Researcher: The binder covers a mostly helical surface of a DUF3791 domain-containing protein from Phocaeicola, where hydrophobic side chains lie among charged ones beside a loop.

The target sequence is: MLHRKLNTRGLDAFSESDEERMSKIIIFAYVSSTAVDMDYDIKDKMEWTIIFIREFGRKYGLSMKQAFNYLSRFKGIDFIDRHYDYVHTQSFASMVDDIAEYCHRHGGALV

The starting design, a two-helix minibinder of 68 residues, is: PSPIEEGLRELFALLKRRNRAFLREVLRVRRAGGSPPEVVEGALPLYVDVYETVEEILRLQEIRRRAQ

Backbone model:
Amino acid sequence: MLHRKLNTRGLDAFSESDEERMSKIIIFAYVSSTAVDMDYDIKDKMEWTIIFIREFGRKYGLSMKQAFNYLSRFKGIDFIDRHYDYVHTQSFASMVDDIAEYCHRHGGALV
Amino acid sequence: PSPIEEGLRELFALLKRRNRAFLREVLRVRRAGGSPPEVVEGALPLYVDVYETVEEILRLQEIRRRAQ
């Protein structure tokens, strides 16, 4: 399906119930990450990384923002970016463990 | 409107602003000649904000549903 560049425009056009509007906003948020102007490599990396952040947060009882800030501060995001060819082929569970250990070696502390 | 309904209205407006900011940043880095890794580095914080806002909306809707 042609991805309309309607992330903002699509959100503005909604006149449906809150549940329907929420479903469309979620769809448009995902679709906005796949906007026509965005390369496949960017889309792939963004999608993998956001899911990783969510799973990391789930394991350690952190919000997505808290997980992202921790991962950014202690070289976790840097590791993913530098080694993406390897990282994205692994399970999320194994990468959460490995990157948590990596962050710990770089000064992080998760209880 | 109820506090929950007002909260949802505010979160939907925030989501719209954050989604626009995310796309604007992707385009800004690309126009500056950024490589895919550079676009991800620049835009990822904003992408996290978008998804967190979605999760907040879902959580508030669940609270509303249970209060019914």

Modeller: All the structures and outcomes here are computed rather than measured.

Researcher: Is the binder's R20H mutant likely to gain or lose affinity?

Modeller: Likely neither; predicted affinity holds. Neither arginine nor histidine at this first-helix position keeps a steady contact with the target. The starting design remains the running best.

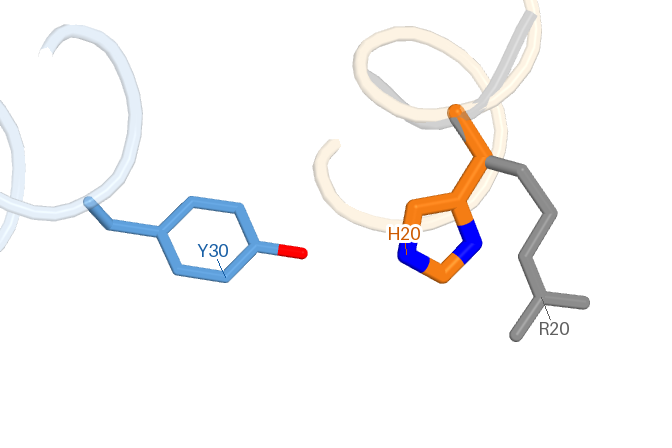
R20H near target Tyr30, with the old binder laid onto the new pose, the old side chain gray, the new one orange and the target blue. In every panel, a dashed line is a polar contact in that particular model; the text goes by what most predictions agree on, which may be fewer bonds.

Researcher: Does K16R+D49E retain less affinity than the running best?

Modeller: No, it is predicted to retain about the same. Binder position 16, in the first helix, has no steady partner before or after. In the second helix, Glu49 drops Asp49's salt bridge to target Lys65, and binder Arg64 loses its bridge to target Glu19. Those bridges seem dispensable here, and neither substitution is kept.

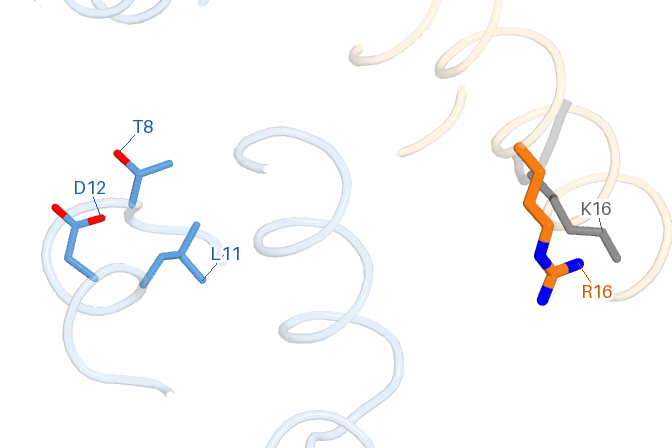
K16R with target Thr8, Leu11 and Asp12.

Researcher: With V40F, does the binder become less sticky toward the target?

Modeller: No, it is predicted to become far stickier. In the second helix, Val40 touches target Ile42, Lys45 and Met46. Phe40 leaves Ile42, keeps the others and reaches target Thr49 and Asp81, though binder Val48 loses target Met64. The large ring probably fills space that valine leaves open, burying more surface. This mutant becomes the running best.

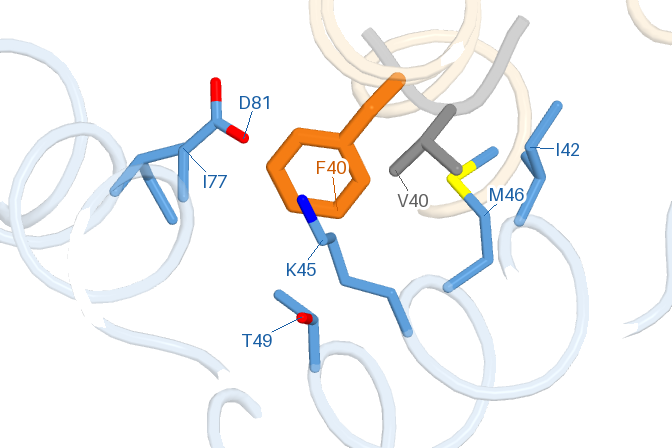
V40F with target Ile42, Lys45, Met46, Thr49, Ile77 and Asp81.

Researcher: Assess whether adding E41Q is likely to gain or lose affinity.

Modeller: It is predicted to gain. Binder Glu41, next to the new ring, puts a negative charge close to target Asp81. Neutral Gln41 rests against Asp81 and hydrogen-bonds to it and to target Asp78. Replacing repulsion with a hydrogen-bond donor plausibly explains the gain, and E41Q is carried forward.

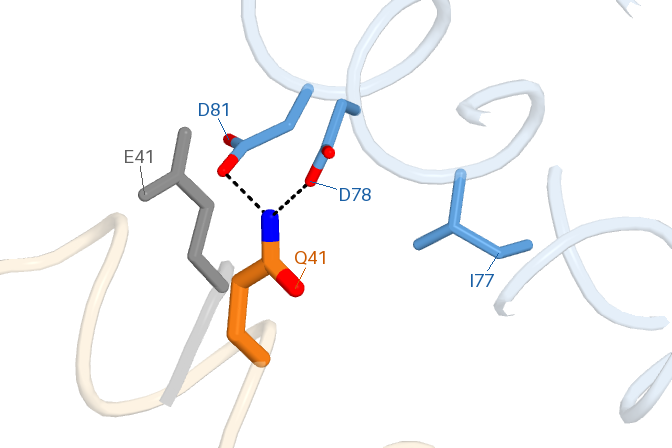
E41Q with target Ile77, Asp78 and Asp81.

Researcher: Does K16L retain less affinity than the running best?

Modeller: No, modelled affinity is about the same. Binder Lys16 now bridges to target Glu19, whereas Leu16 lies against target Tyr30. Binder Arg9 also loses target Glu16, and binder Phe12 loses target Glu19. The new hydrophobic contact may offset these losses. K16L is not kept.

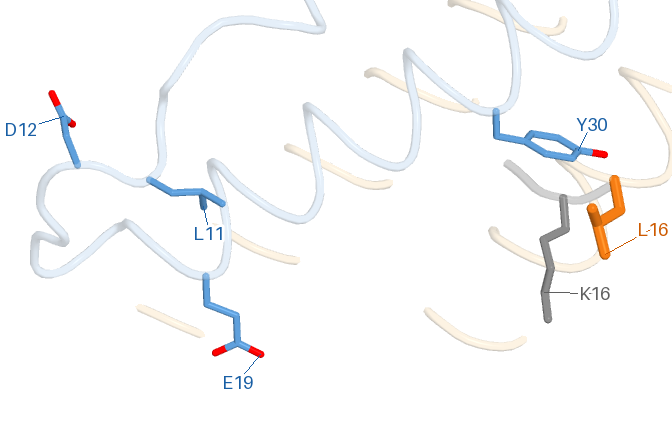
K16L with target Leu11, Asp12, Glu19 and Tyr30.

Researcher: Does L23N+Y51H make the binder less sticky?

Modeller: No, stickier in the prediction. In the first helix, Leu23 simply touches target Thr34. Asn23 uses its amide to hydrogen-bond to the backbone of target Thr34 and Val36, and nestles against the loop at Ala35 and Val36. Binder Val26 and Leu27 also reach that valine.

In the second helix, the smaller His51 keeps Tyr51's contacts with target Ile50 and Met64 but gives up Phe28 and Val31. Binder Arg9 and Phe12 lose target Glu16 and Glu19, respectively, and binder Glu62 nears the like-charged target Glu20. A closer fit to the loop may outweigh these costs, but neither substitution is tested alone. Both join the running best.

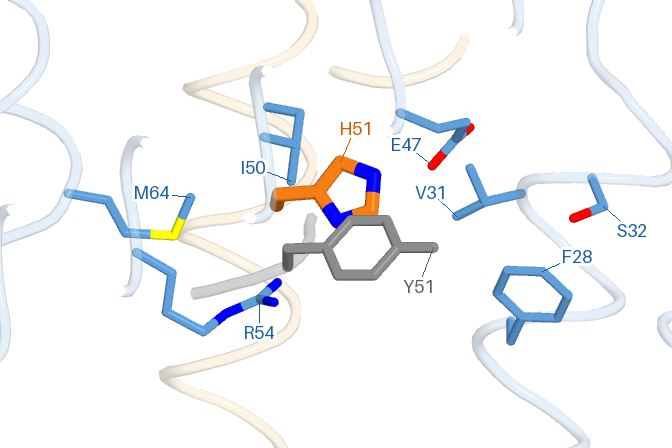
Y51H with target Phe28, Val31, Ile50, Arg54 and Met64.

Researcher: Is E10R likely to gain or lose affinity?

Modeller: Likely neither; computed affinity holds. This first-helix position has no lasting target contact with either charge, which probably explains the indifference. The running best stays.

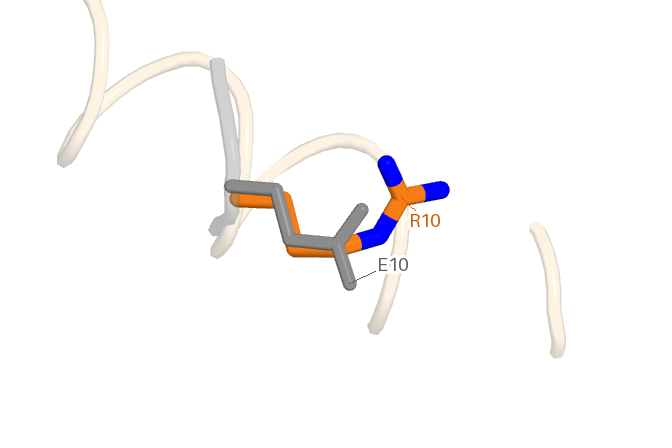
E10R, with no target residue close enough to be drawn.

Researcher: Does H51E retain less affinity than the running best?

Modeller: Yes, it is predicted to retain less. Like His51, binder Glu51 touches target Ile50 and Met64, and it adds a salt bridge to target Arg54. Stripping water from a carboxylate beside hydrophobic residues may cost more than the bridge returns, a penalty that tyrosine and neutral histidine largely avoid. His51 stays.

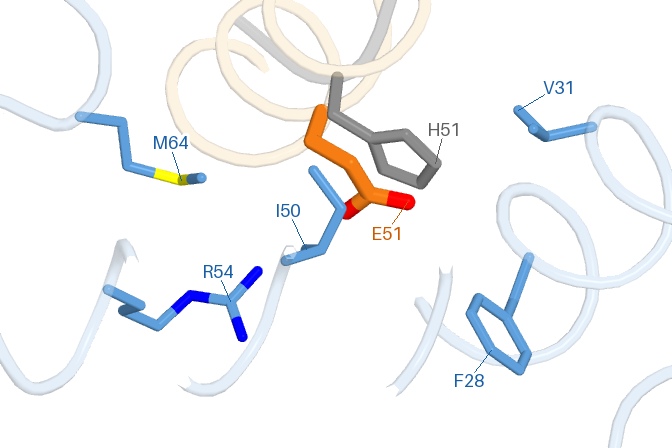
H51E with target Phe28, Val31, Ile50, Arg54 and Met64.

Researcher: With I57L+R65Y, does the binder become less sticky?

Modeller: No, it is modelled as equally sticky. Toward the end of the second helix, Leu57 meets target Ile27 as Ile57 does. Binder Tyr65 gives up Arg65's salt bridge to target Glu20 and finds no steady replacement, while binder Phe12 loses target Ile27. These losses appear tolerable, but the pair is not kept.

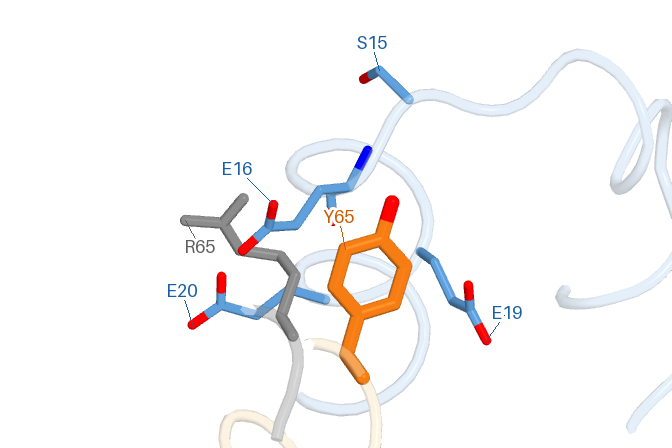
R65Y with target Ser15, Glu16, Glu19 and Glu20.

Researcher: Assess whether E52R is likely to gain or lose affinity.

Modeller: Neither; affinity is expected to hold. Midway along the second helix, Glu52 lies against target Lys65 and hydrogen-bonds to its backbone. Arg52 touches target Met64 and Lys65, but loses that bond and brings like charges together. Binder Leu44 also loses target Met46. The contacts don't explain why this costs so little. Glu52 stays.

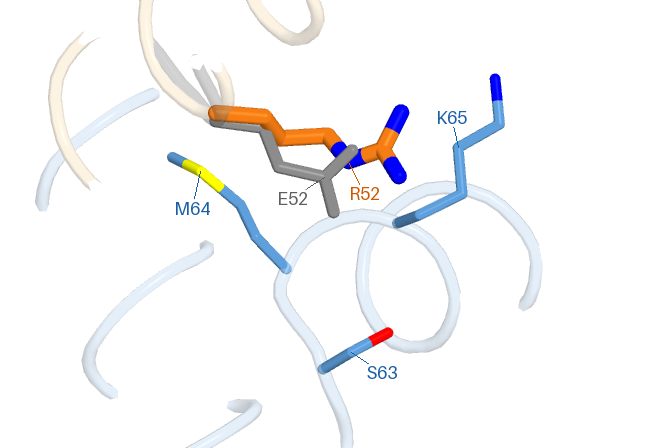
E52R with target Ser63, Met64 and Lys65.

Researcher: Does E52M+E55P retain less affinity than the running best?

Modeller: Yes, its predicted affinity is lower. Binder Met52 touches target Met64 and Lys65 without Glu52's backbone bond. A turn further on, Pro55 loses Glu55's packing and salt bridge with target Arg54. Proline also lacks the amide hydrogen that a helix needs. Since position 52 tolerates arginine, proline is the likelier cause, though this mutant cannot separate them. Neither is kept.

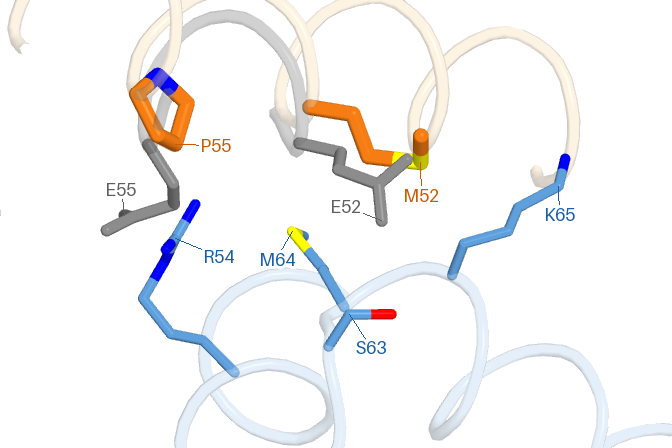
E52M+E55P with target Arg54, Ser63, Met64 and Lys65.

Researcher: Does L15Y+F40D make the binder less sticky?

Modeller: Yes, far less sticky by prediction, and the binder shifts on the target. Asp40 loses the ring's contacts with target Lys45, Met46, Thr49 and Asp81, touching Ile77 instead. In the first helix, Tyr15 trades Leu15's contact with target Tyr30 for packing and a backbone hydrogen bond at Ala29. Binder Asn19 and Asn23 lose their bonds to target Thr34, although binder Arg30 gains a bridge to target Asp39.

A small acid is probably a poor replacement for a ring beside target Asp81, which fits the V40F result, but L15Y may contribute too. The running best stays.

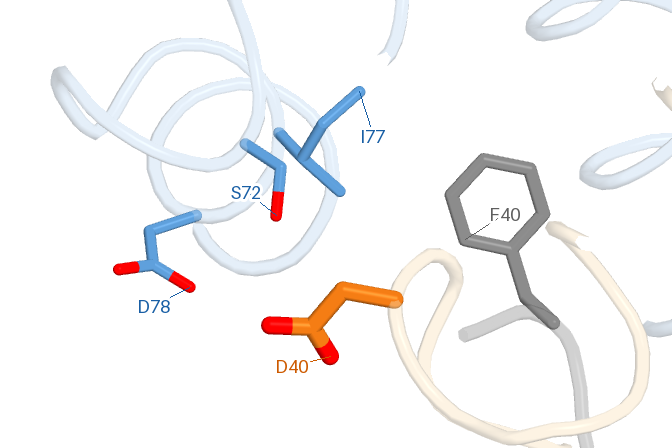
F40D with target Ser72, Ile77 and Asp78, the old binder laid onto the new pose.

Researcher: Is P36K likely to gain or lose affinity?

Modeller: Likely neither, according to the prediction. Pro36, at the start of the second helix, touches target Ile42. Lys36 keeps that contact and adds salt bridges to target Asp39 and Asp41. Water may compete for these charges, leaving little net benefit. P36K is not kept.

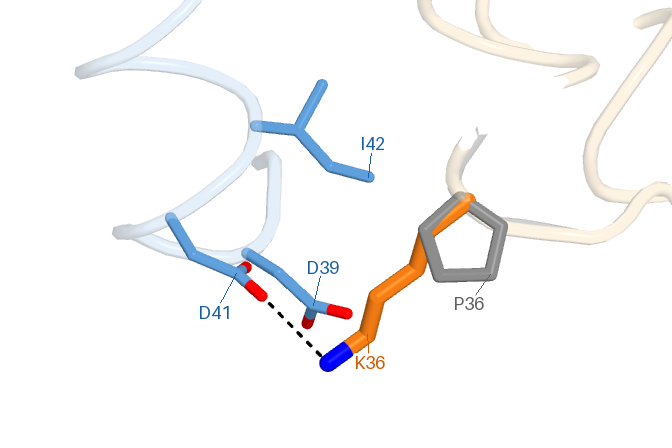
P36K with target Asp39, Asp41 and Ile42.

Researcher: Does Q41K retain less affinity than the running best?

Modeller: No, it is computed to retain about the same. Binder Gln41 hydrogen-bonds to target Asp81, while Lys41 forms salt bridges with target Asp78 and Asp81. With amide and positive charge faring alike, the earlier gain probably comes mainly from removing glutamate's negative charge. Gln41 stays.

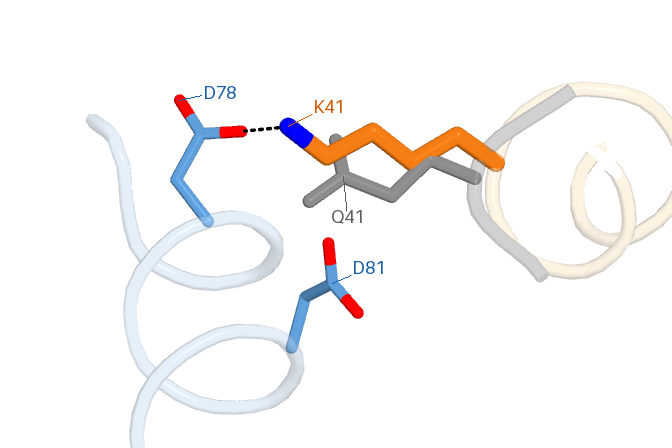
Q41K with target Asp78 and Asp81.

Researcher: With P37K, does the binder become less sticky?

Modeller: No, it is predicted to be equally sticky. Pro37, early in the second helix, only grazes target Asp81, whereas Lys37 lies against it and forms a salt bridge. The cost of ordering a flexible lysine may cancel the attraction. The running best is unchanged.

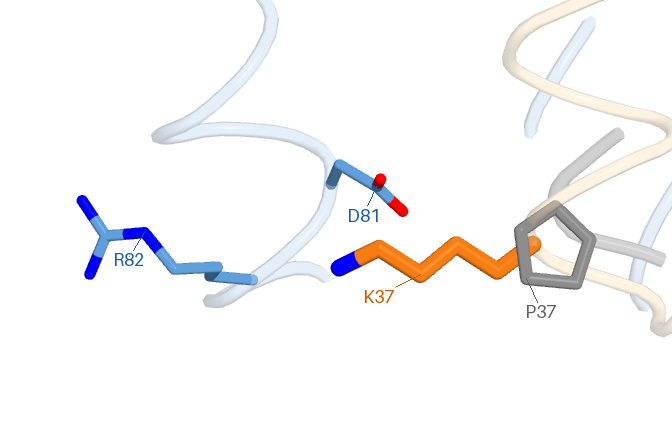
P37K with target Asp81 and Arg82.

Researcher: Assess whether F22Y+P36L is likely to gain or lose affinity.

Modeller: Likely neither; modelled affinity holds. In the first helix, Tyr22 keeps Phe22's contact with target Met46 but loses Met38. Binder Leu36 keeps proline's contact with target Ile42 and adds Asp41 and Lys45. Elsewhere, binder Arg30 trades a backbone bond at target Asp37 for a bridge to Asp39, and binder Phe40 and Val48 reach target Ile77 and Ile50, respectively. The changes may balance, and neither substitution is kept.

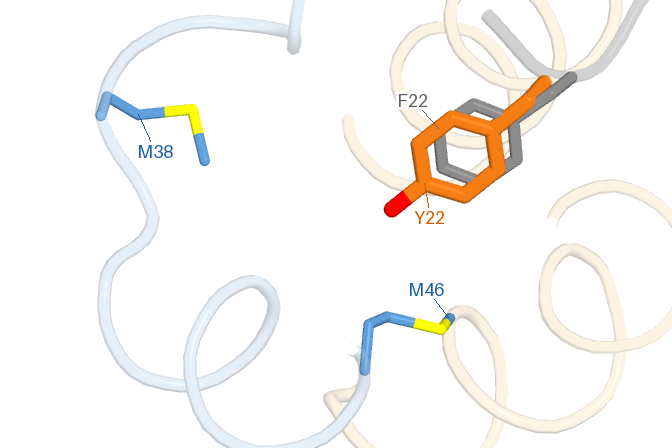
F22Y with target Met38 and Met46.

Researcher: Does L44R retain less affinity than the running best?

Modeller: Yes, it is predicted to retain far less. Leu44, in the second helix, sits among target Met46, Thr49, Phe68 and Ile77. Arg44 bridges to target Asp81 but loses Thr49 and Ile77, and binder Asn23 loses its hold on target Ala35 and Val36. The bridge probably cannot repay burying a charge in this hydrophobic patch. Leu44 stays.

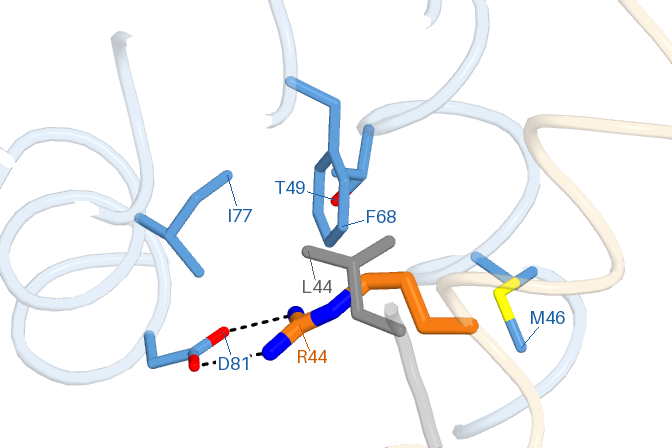
L44R with target Met46, Thr49, Phe68, Ile77 and Asp81.

Researcher: Which design ranks best overall?

Modeller: The mutant carrying L23N+V40F+E41Q+Y51H. It is predicted to bind far better than the start, and its interface is modelled with confidence.

Its sequence is: PSPIEEGLRELFALLKRRNRAFNREVLRVRRAGGSPPEVFQGALPLYVDVHETVEEILRLQEIRRRAQ

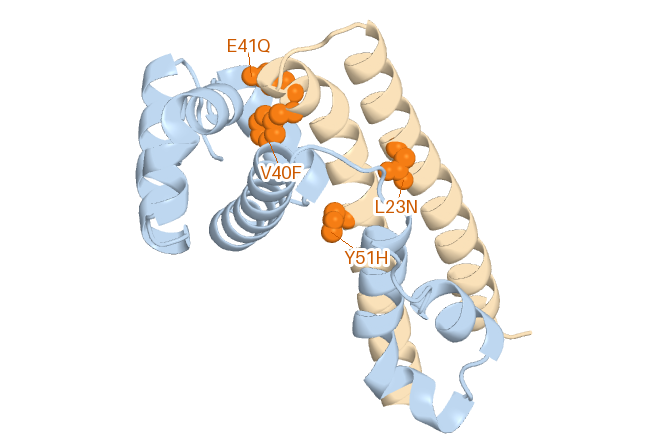
The whole final complex, with the target pale blue, the binder pale orange and the side chains that differ from the start as orange spheres.

Researcher: What does this target want from a binder?

Modeller: The predictions favor hydrophobic side chains over the target patch formed by Met46, Thr49, Phe68 and Ile77, with a large ring at binder position 40 and leucine at 44. Beside them, binder position 41 does better with glutamine or lysine than with an acid facing target Asp78 and Asp81. Binder Asn23, bonding to the target backbone at the loop, and binder His51, against target Ile50 and Met64, are favored as a pair.

They disfavor charge at the hydrophobic contacts, even when it makes a salt bridge, as with binder Arg44 and Glu51. Aspartate at binder position 40 and proline at 55 also look worth avoiding, though each appears only alongside another substitution. Extra salt bridges from binder positions 36 and 37 bring no clear predicted gain, so the priorities are to fill the hydrophobic patch and keep negative charge away from the target acids beside it.